# A minibinder at the helices and loops of a hemerythrin-like protein

The target was a hemerythrin-like domain-containing protein from Betaproteobacteria, possibly a single domain of it: MKRTEALAGLSREHHGALVMAQRIAAGALSPADLGRRFDRELNPHFLAEERFLLPFLERAGAAALAERTRHEHDEMRRLAAAVEEGDADALASFGIALREHVRFEERELFVAVEALLKPESLRELGQCLTASS

The starting design was a 91-residue minibinder: MSEEEREEFRREVGDEPERLLAALIRVLREDQEAMEKRFDASPQDFGALFNLRWAYRRGDRAAYERAAREVARRFSPEKLEALIRFLRENQ

The site joined two stretches of the target, R59 to R68 and F104 to P119, with the N-terminus at one edge. Binder helix 2 lay against target V111, E114 and A115, and helix 3 reached the loop at L117 and K118. Helix 4 ran from the target's G61–A62 loop, past a nonpolar patch around L116, to the charged R68 and E108.

All structures and outcomes came from computation, not from experiment. Each step made one or more changes to the best binder so far, called the parent sequence, and was compared with it.

## Helices 2 and 4 and their surroundings

The first step, I25T with R29S, underperformed the starting design in silico by a wide margin. Binder I25 had rested on target V111, while R29 had lain against M1 and A115, hydrogen-bonded to the K2 backbone and formed a salt bridge with E114. The variant could not be placed reliably, plausibly because short polar side chains supplied neither the nonpolar surface nor the reach.

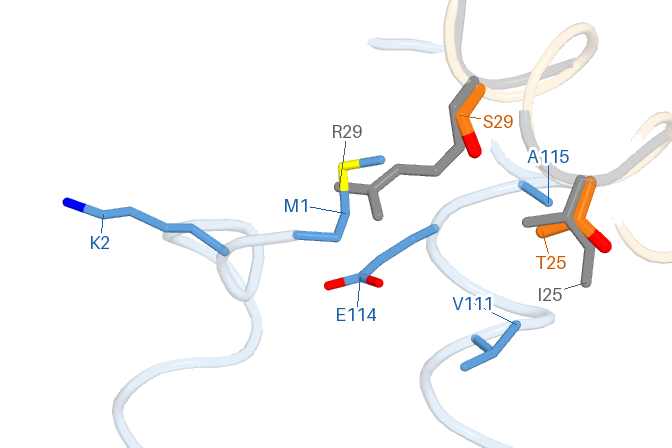
R29S and I25T laid onto the earlier pose near target M1, K2, V111, E114 and A115, with old side chains gray, new ones orange and target residues blue. Each close-up shows one of several predicted models, with close polar atoms joined by dashes; only those that persist from model to model count as bonds in the text.

E30P, Q44E and K79R together outperformed the parent sequence in silico and were carried forward. Only binder position 44 made steady contact: the glutamate still lay on target G61 but lacked the glutamine's hydrogen bond to the R59 backbone. Binder R29 also slipped off A115. These losses did not explain the gain, and no single change could be credited.

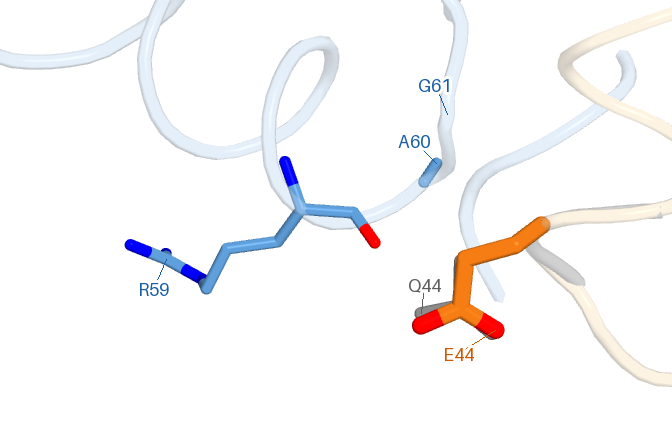
Q44E beside target R59, A60 and G61.

A62E, in binder helix 5, underperformed in silico and was dropped. Neither alanine nor glutamate made steady contact with the target. Binder Q32 stopped resting against target A115, but the contacts gave no clear reason why a change away from the interface should matter.

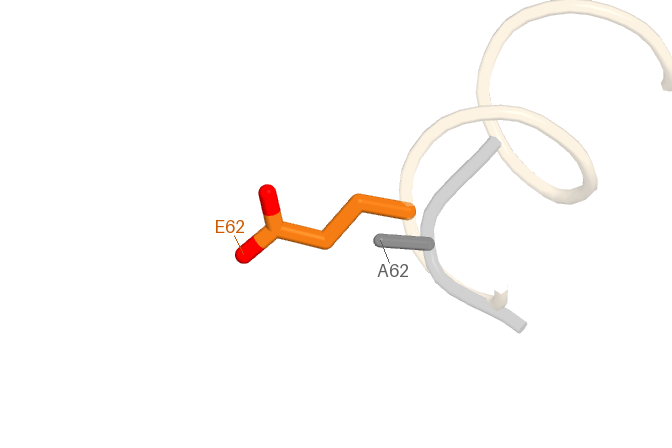
The binder's A62E, with no target residue near enough to draw.

The next step combined R26I, E33R and F50G, and it heavily underperformed in silico. Binder F50 had covered target A112, A115 and L116, whereas R26 only grazed M1 and E33 had no steady partner. No dependable complex emerged. Glycine removes the ring and tends to weaken a helix, making F50G the likeliest cause, though it was not tested alone.

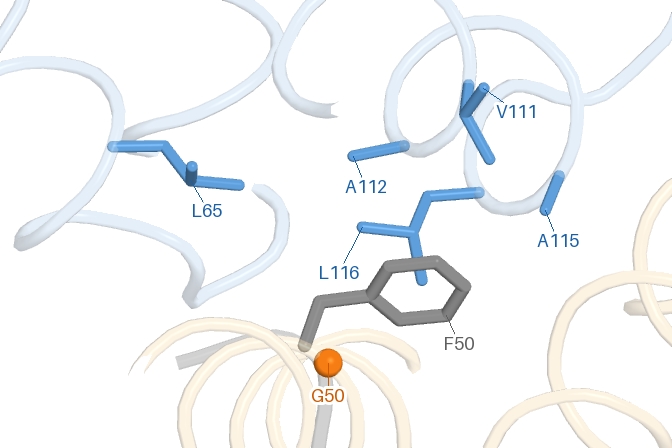
F50G laid onto the earlier pose among target L65, V111, A112, A115 and L116.

With R29D, E33K and A48E, the binder again underperformed badly in silico. Its pose became uncertain. Aspartate at binder position 29 would have put a negative charge where arginine had paired with target E114. Binder A48 had only brushed G61, though glutamate there might have crowded the loop, and E33 had lacked a steady contact.

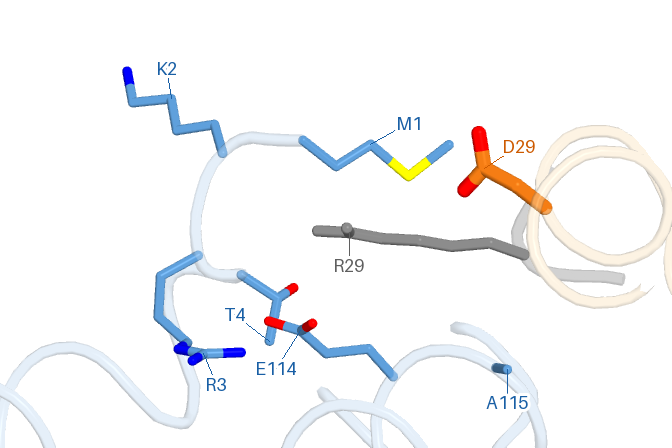
R29D laid onto the earlier pose near target M1, K2, R3 and E114.

E44A, F46L and F50M also underperformed the parent sequence in silico, and by a long way. Binder E44 had lain on target G61, F46 had skimmed L116, and F50 had covered the nonpolar patch. Although leucine and methionine are hydrophobic, no convincing pose remained. The patch may have needed a broad, rigid ring, but the loss of E44 could also have contributed.

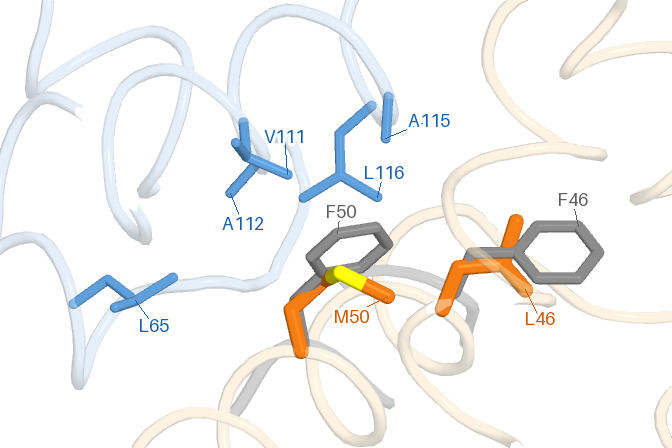
F50M and F46L near target L65, V111, A112, A115 and L116.

A step with R29K, E33Q and N51M underperformed sharply in silico. The amide of binder N51 had hydrogen-bonded to the backbone of target G61 and A64, which a methionine side chain cannot match. Lysine kept the charge of R29 but not its forked hydrogen-bonding group, and E33 had no steady contact to lose. The variant had no trustworthy pose, and the causes could not be separated.

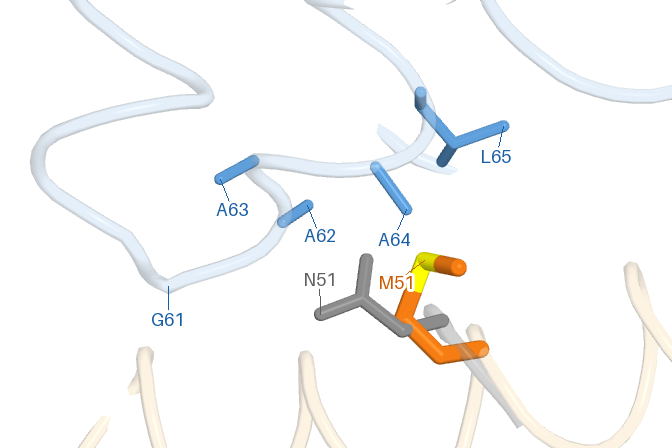
N51M laid onto the earlier pose beside target G61 through L65.

## The flanks at target R68 and K118

V27Q with W54E outperformed in silico by a wide margin, and both changes entered the parent sequence. Binder position 27 made no steady contact before or after. W54 had lain across target L65, R68, F104 and E108; the smaller glutamate rested on A64 and formed a salt bridge with R68, despite the like charge of nearby E108.

The interface also shifted. Binder F50 traded target A115 for L65, N51 gained a hydrogen bond to the A63 backbone, and R29 regained A115 while losing its bond to K2. Binder Q32 no longer rested against A115. Charge pairing and a reseated helix 4 were a reasonable explanation for the gain, although W54E was never separated from V27Q.

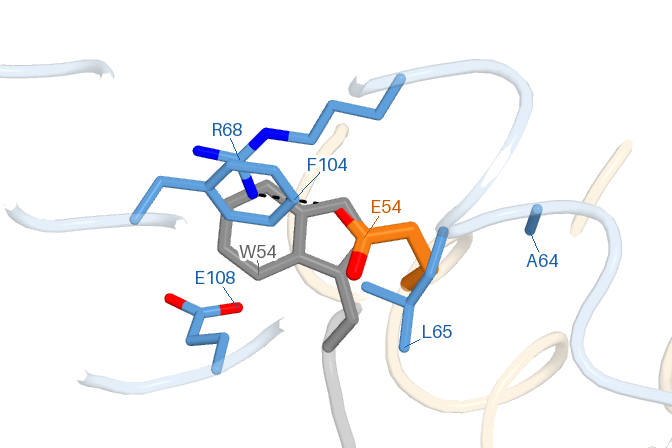
W54E among target A64, L65, R68, F104 and E108.

P17V, Q32P and E36Q underperformed this parent sequence in silico. Binder Q32 had hydrogen-bonded to the backbone of target A115 and L117 and leaned on K118; proline, which has no hydrogen-bond donor, merely grazed A115 and L117. Q36 lost the salt bridge to K118 and found no steady contact in its place. Position 17 stayed off the interface, so a looser hold on this loop probably explained the decline.

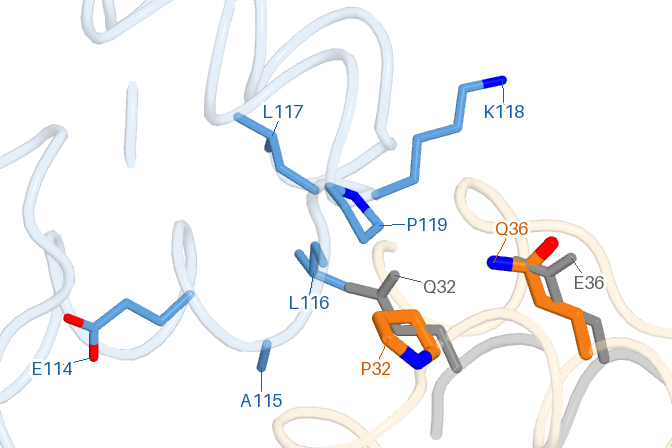
Q32P and E36Q beside target E114 through P119.

Next came L28I with E44D, which greatly underperformed in silico. Isoleucine still met target A115, as leucine had, while the shorter aspartate kept A60 but lost G61. Elsewhere, binder I25 left V111 and Q32 lost its hydrogen bonds to the A115 and L117 backbone. These conservative changes seemed to disturb the seating of helices 2 and 3.

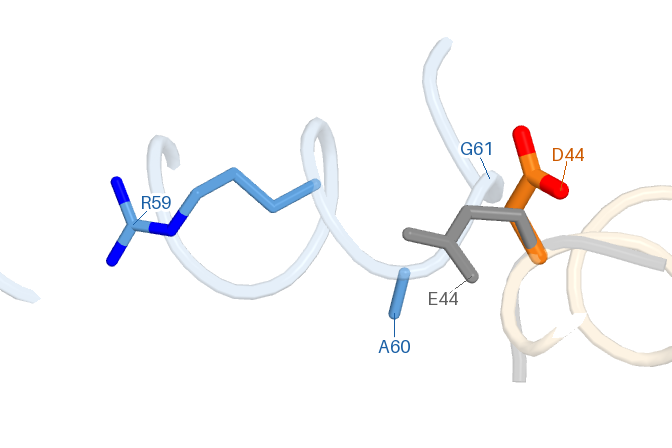
E44D beside target R59, A60 and G61.

E36M, made alone, outperformed the parent sequence in silico and was retained. The binder's salt bridge to target K118 gave way to methionine lying against that lysine. Binder R57 also left its salt bridge with E108 to rest on R68, and R53 came close to the like charge of R68. Exposed salt bridges often contribute little, and covering the lysine's hydrocarbon stem may have been worth more.

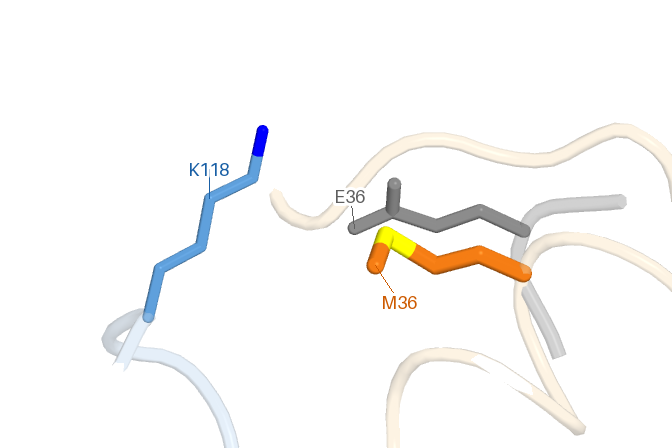
E36M beside target K118.

## Helix 4 against the target's G61–A62 loop

On its own, N51I underperformed severely in silico. Binder N51 had hydrogen-bonded to the backbone of target G61, A63 and A64 while nestling against A62 and A64. With isoleucine, no reliable pose was found. This isolated change agreed with the earlier N51M variant and suggested that the exposed backbone needed a polar partner.

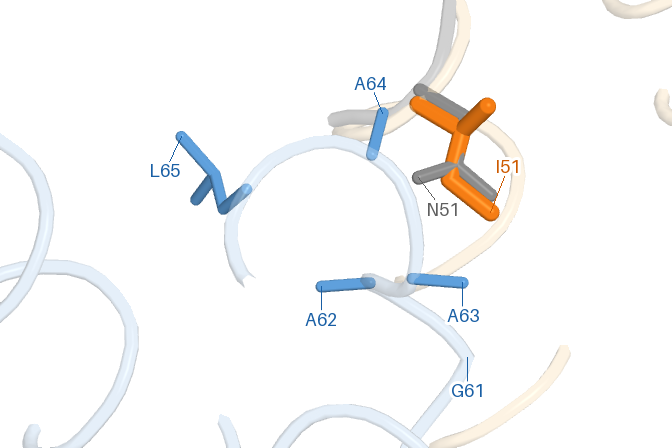
N51I laid onto the earlier pose beside target G61 through L65.

R29N paired with G47I likewise underperformed in silico by a large margin. Binder R29 had rested on target M1 and A115 and paired with E114, albeit near the positive R3; asparagine was shorter and neutral. G47 had lightly touched A60, G61, A62 and L116, apparently leaving little room for isoleucine. Either change could have left the complex without a settled pose.

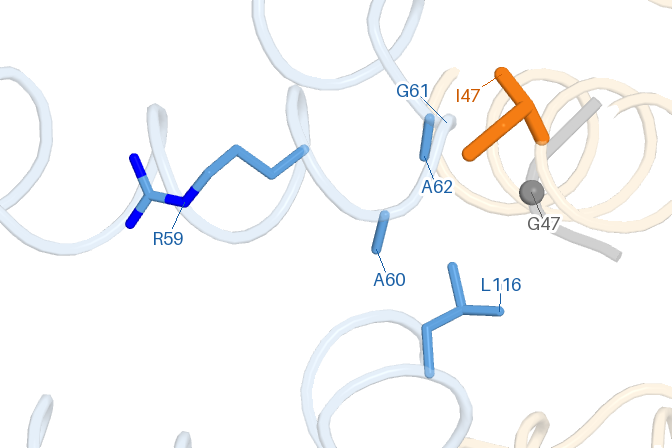
G47I laid onto the earlier pose near target R59, A60, G61, A62 and L116.

The combination of G47T and E54R strongly underperformed in silico. The binder adopted a different pose, in which neither new residue made steady contact. Threonine added bulk beside the target loop, and arginine replaced the partner of target R68 with a like charge. Either could have driven the move.

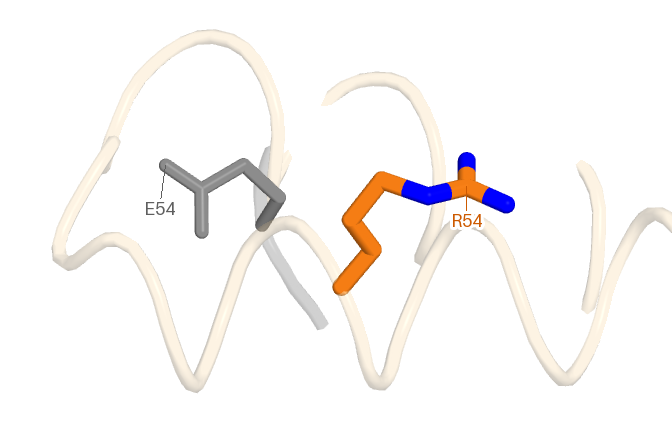
E54R with the old binder laid onto the new pose, and no target residue near enough to draw.

G47H, with no accompanying change, underperformed the parent sequence in silico by far. The glycine's light contacts with target A60, G61, A62 and L116 gave way to an uncertain pose. Together with the isoleucine and threonine variants, this suggested that binder position 47 worked by leaving space, letting helix 4 approach the loop closely.

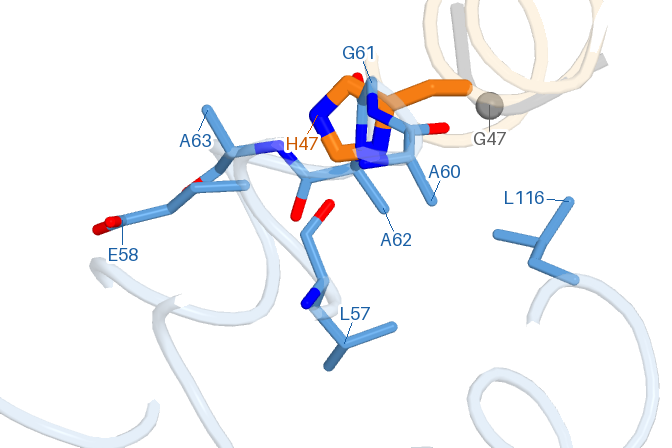
G47H laid onto the earlier pose among target L57, E58, A60, G61, A62, A63 and L116.

E44I with F50P underperformed markedly in silico. Binder E44 had rested on target A60, and F50 on L65, A112 and L116. The variant could not be positioned with confidence. Proline removed the aromatic ring and probably distorted helix 4, which left the separate effect of isoleucine unknown.

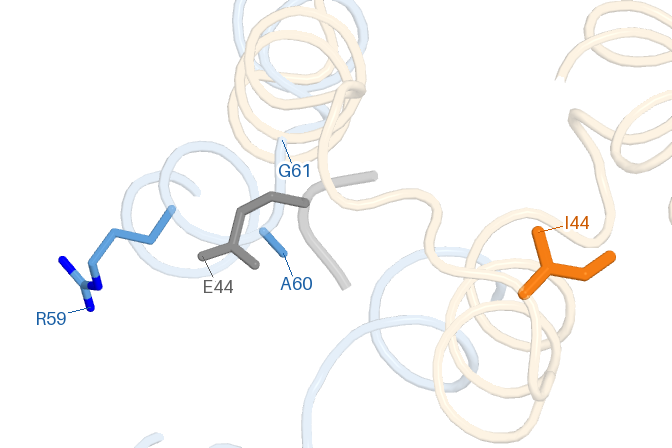
E44I laid onto the earlier pose beside target R59, A60 and G61.

## The whole interface

The best design carried V27Q, E30P, E36M, Q44E, W54E and K79R: MSEEEREEFRREVGDEPERLLAALIRQLRPDQEAMMKRFDASPEDFGALFNLREAYRRGDRAAYERAAREVARRFSPERLEALIRFLRENQ

It far outperformed the starting design in silico, and its interface was predicted with confidence.

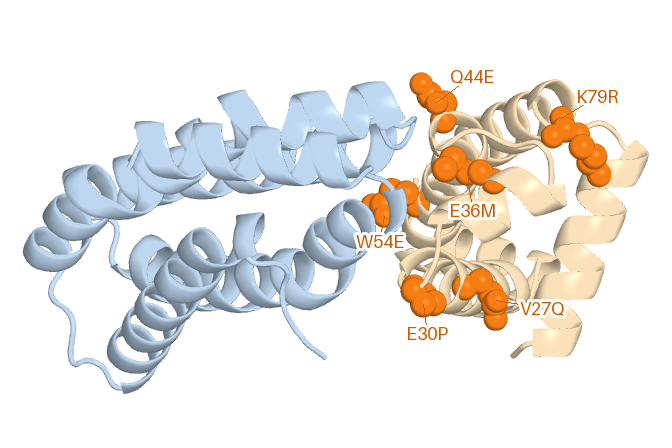
The final complex, with the target pale blue, the binder pale orange and side chains that differ from the start as orange spheres.

The predictions favored a close fit of binder helix 4 to the target loop, with glycine at 47 and asparagine at 51 bonding to the target backbone. Single changes supported both, and argued against bulk at 47 or a nonpolar residue at 51. Methionine at 36, lying against target K118, was also favored in isolation.

The remaining preferences rested on combined changes and were less certain. Binder F50 covered target L65, A112 and L116, while I25 and L28 supplied nonpolar contact with V111 and A115. Arginine at 29 paired with E114, and glutamine at 32 held the A115 and L117 backbone. Glutamate was favored both at 44, beside A60, and at 54, opposite R68. Variants that replaced F50 or R29, shortened E44, put proline at 32 or made position 54 positive all underperformed in silico.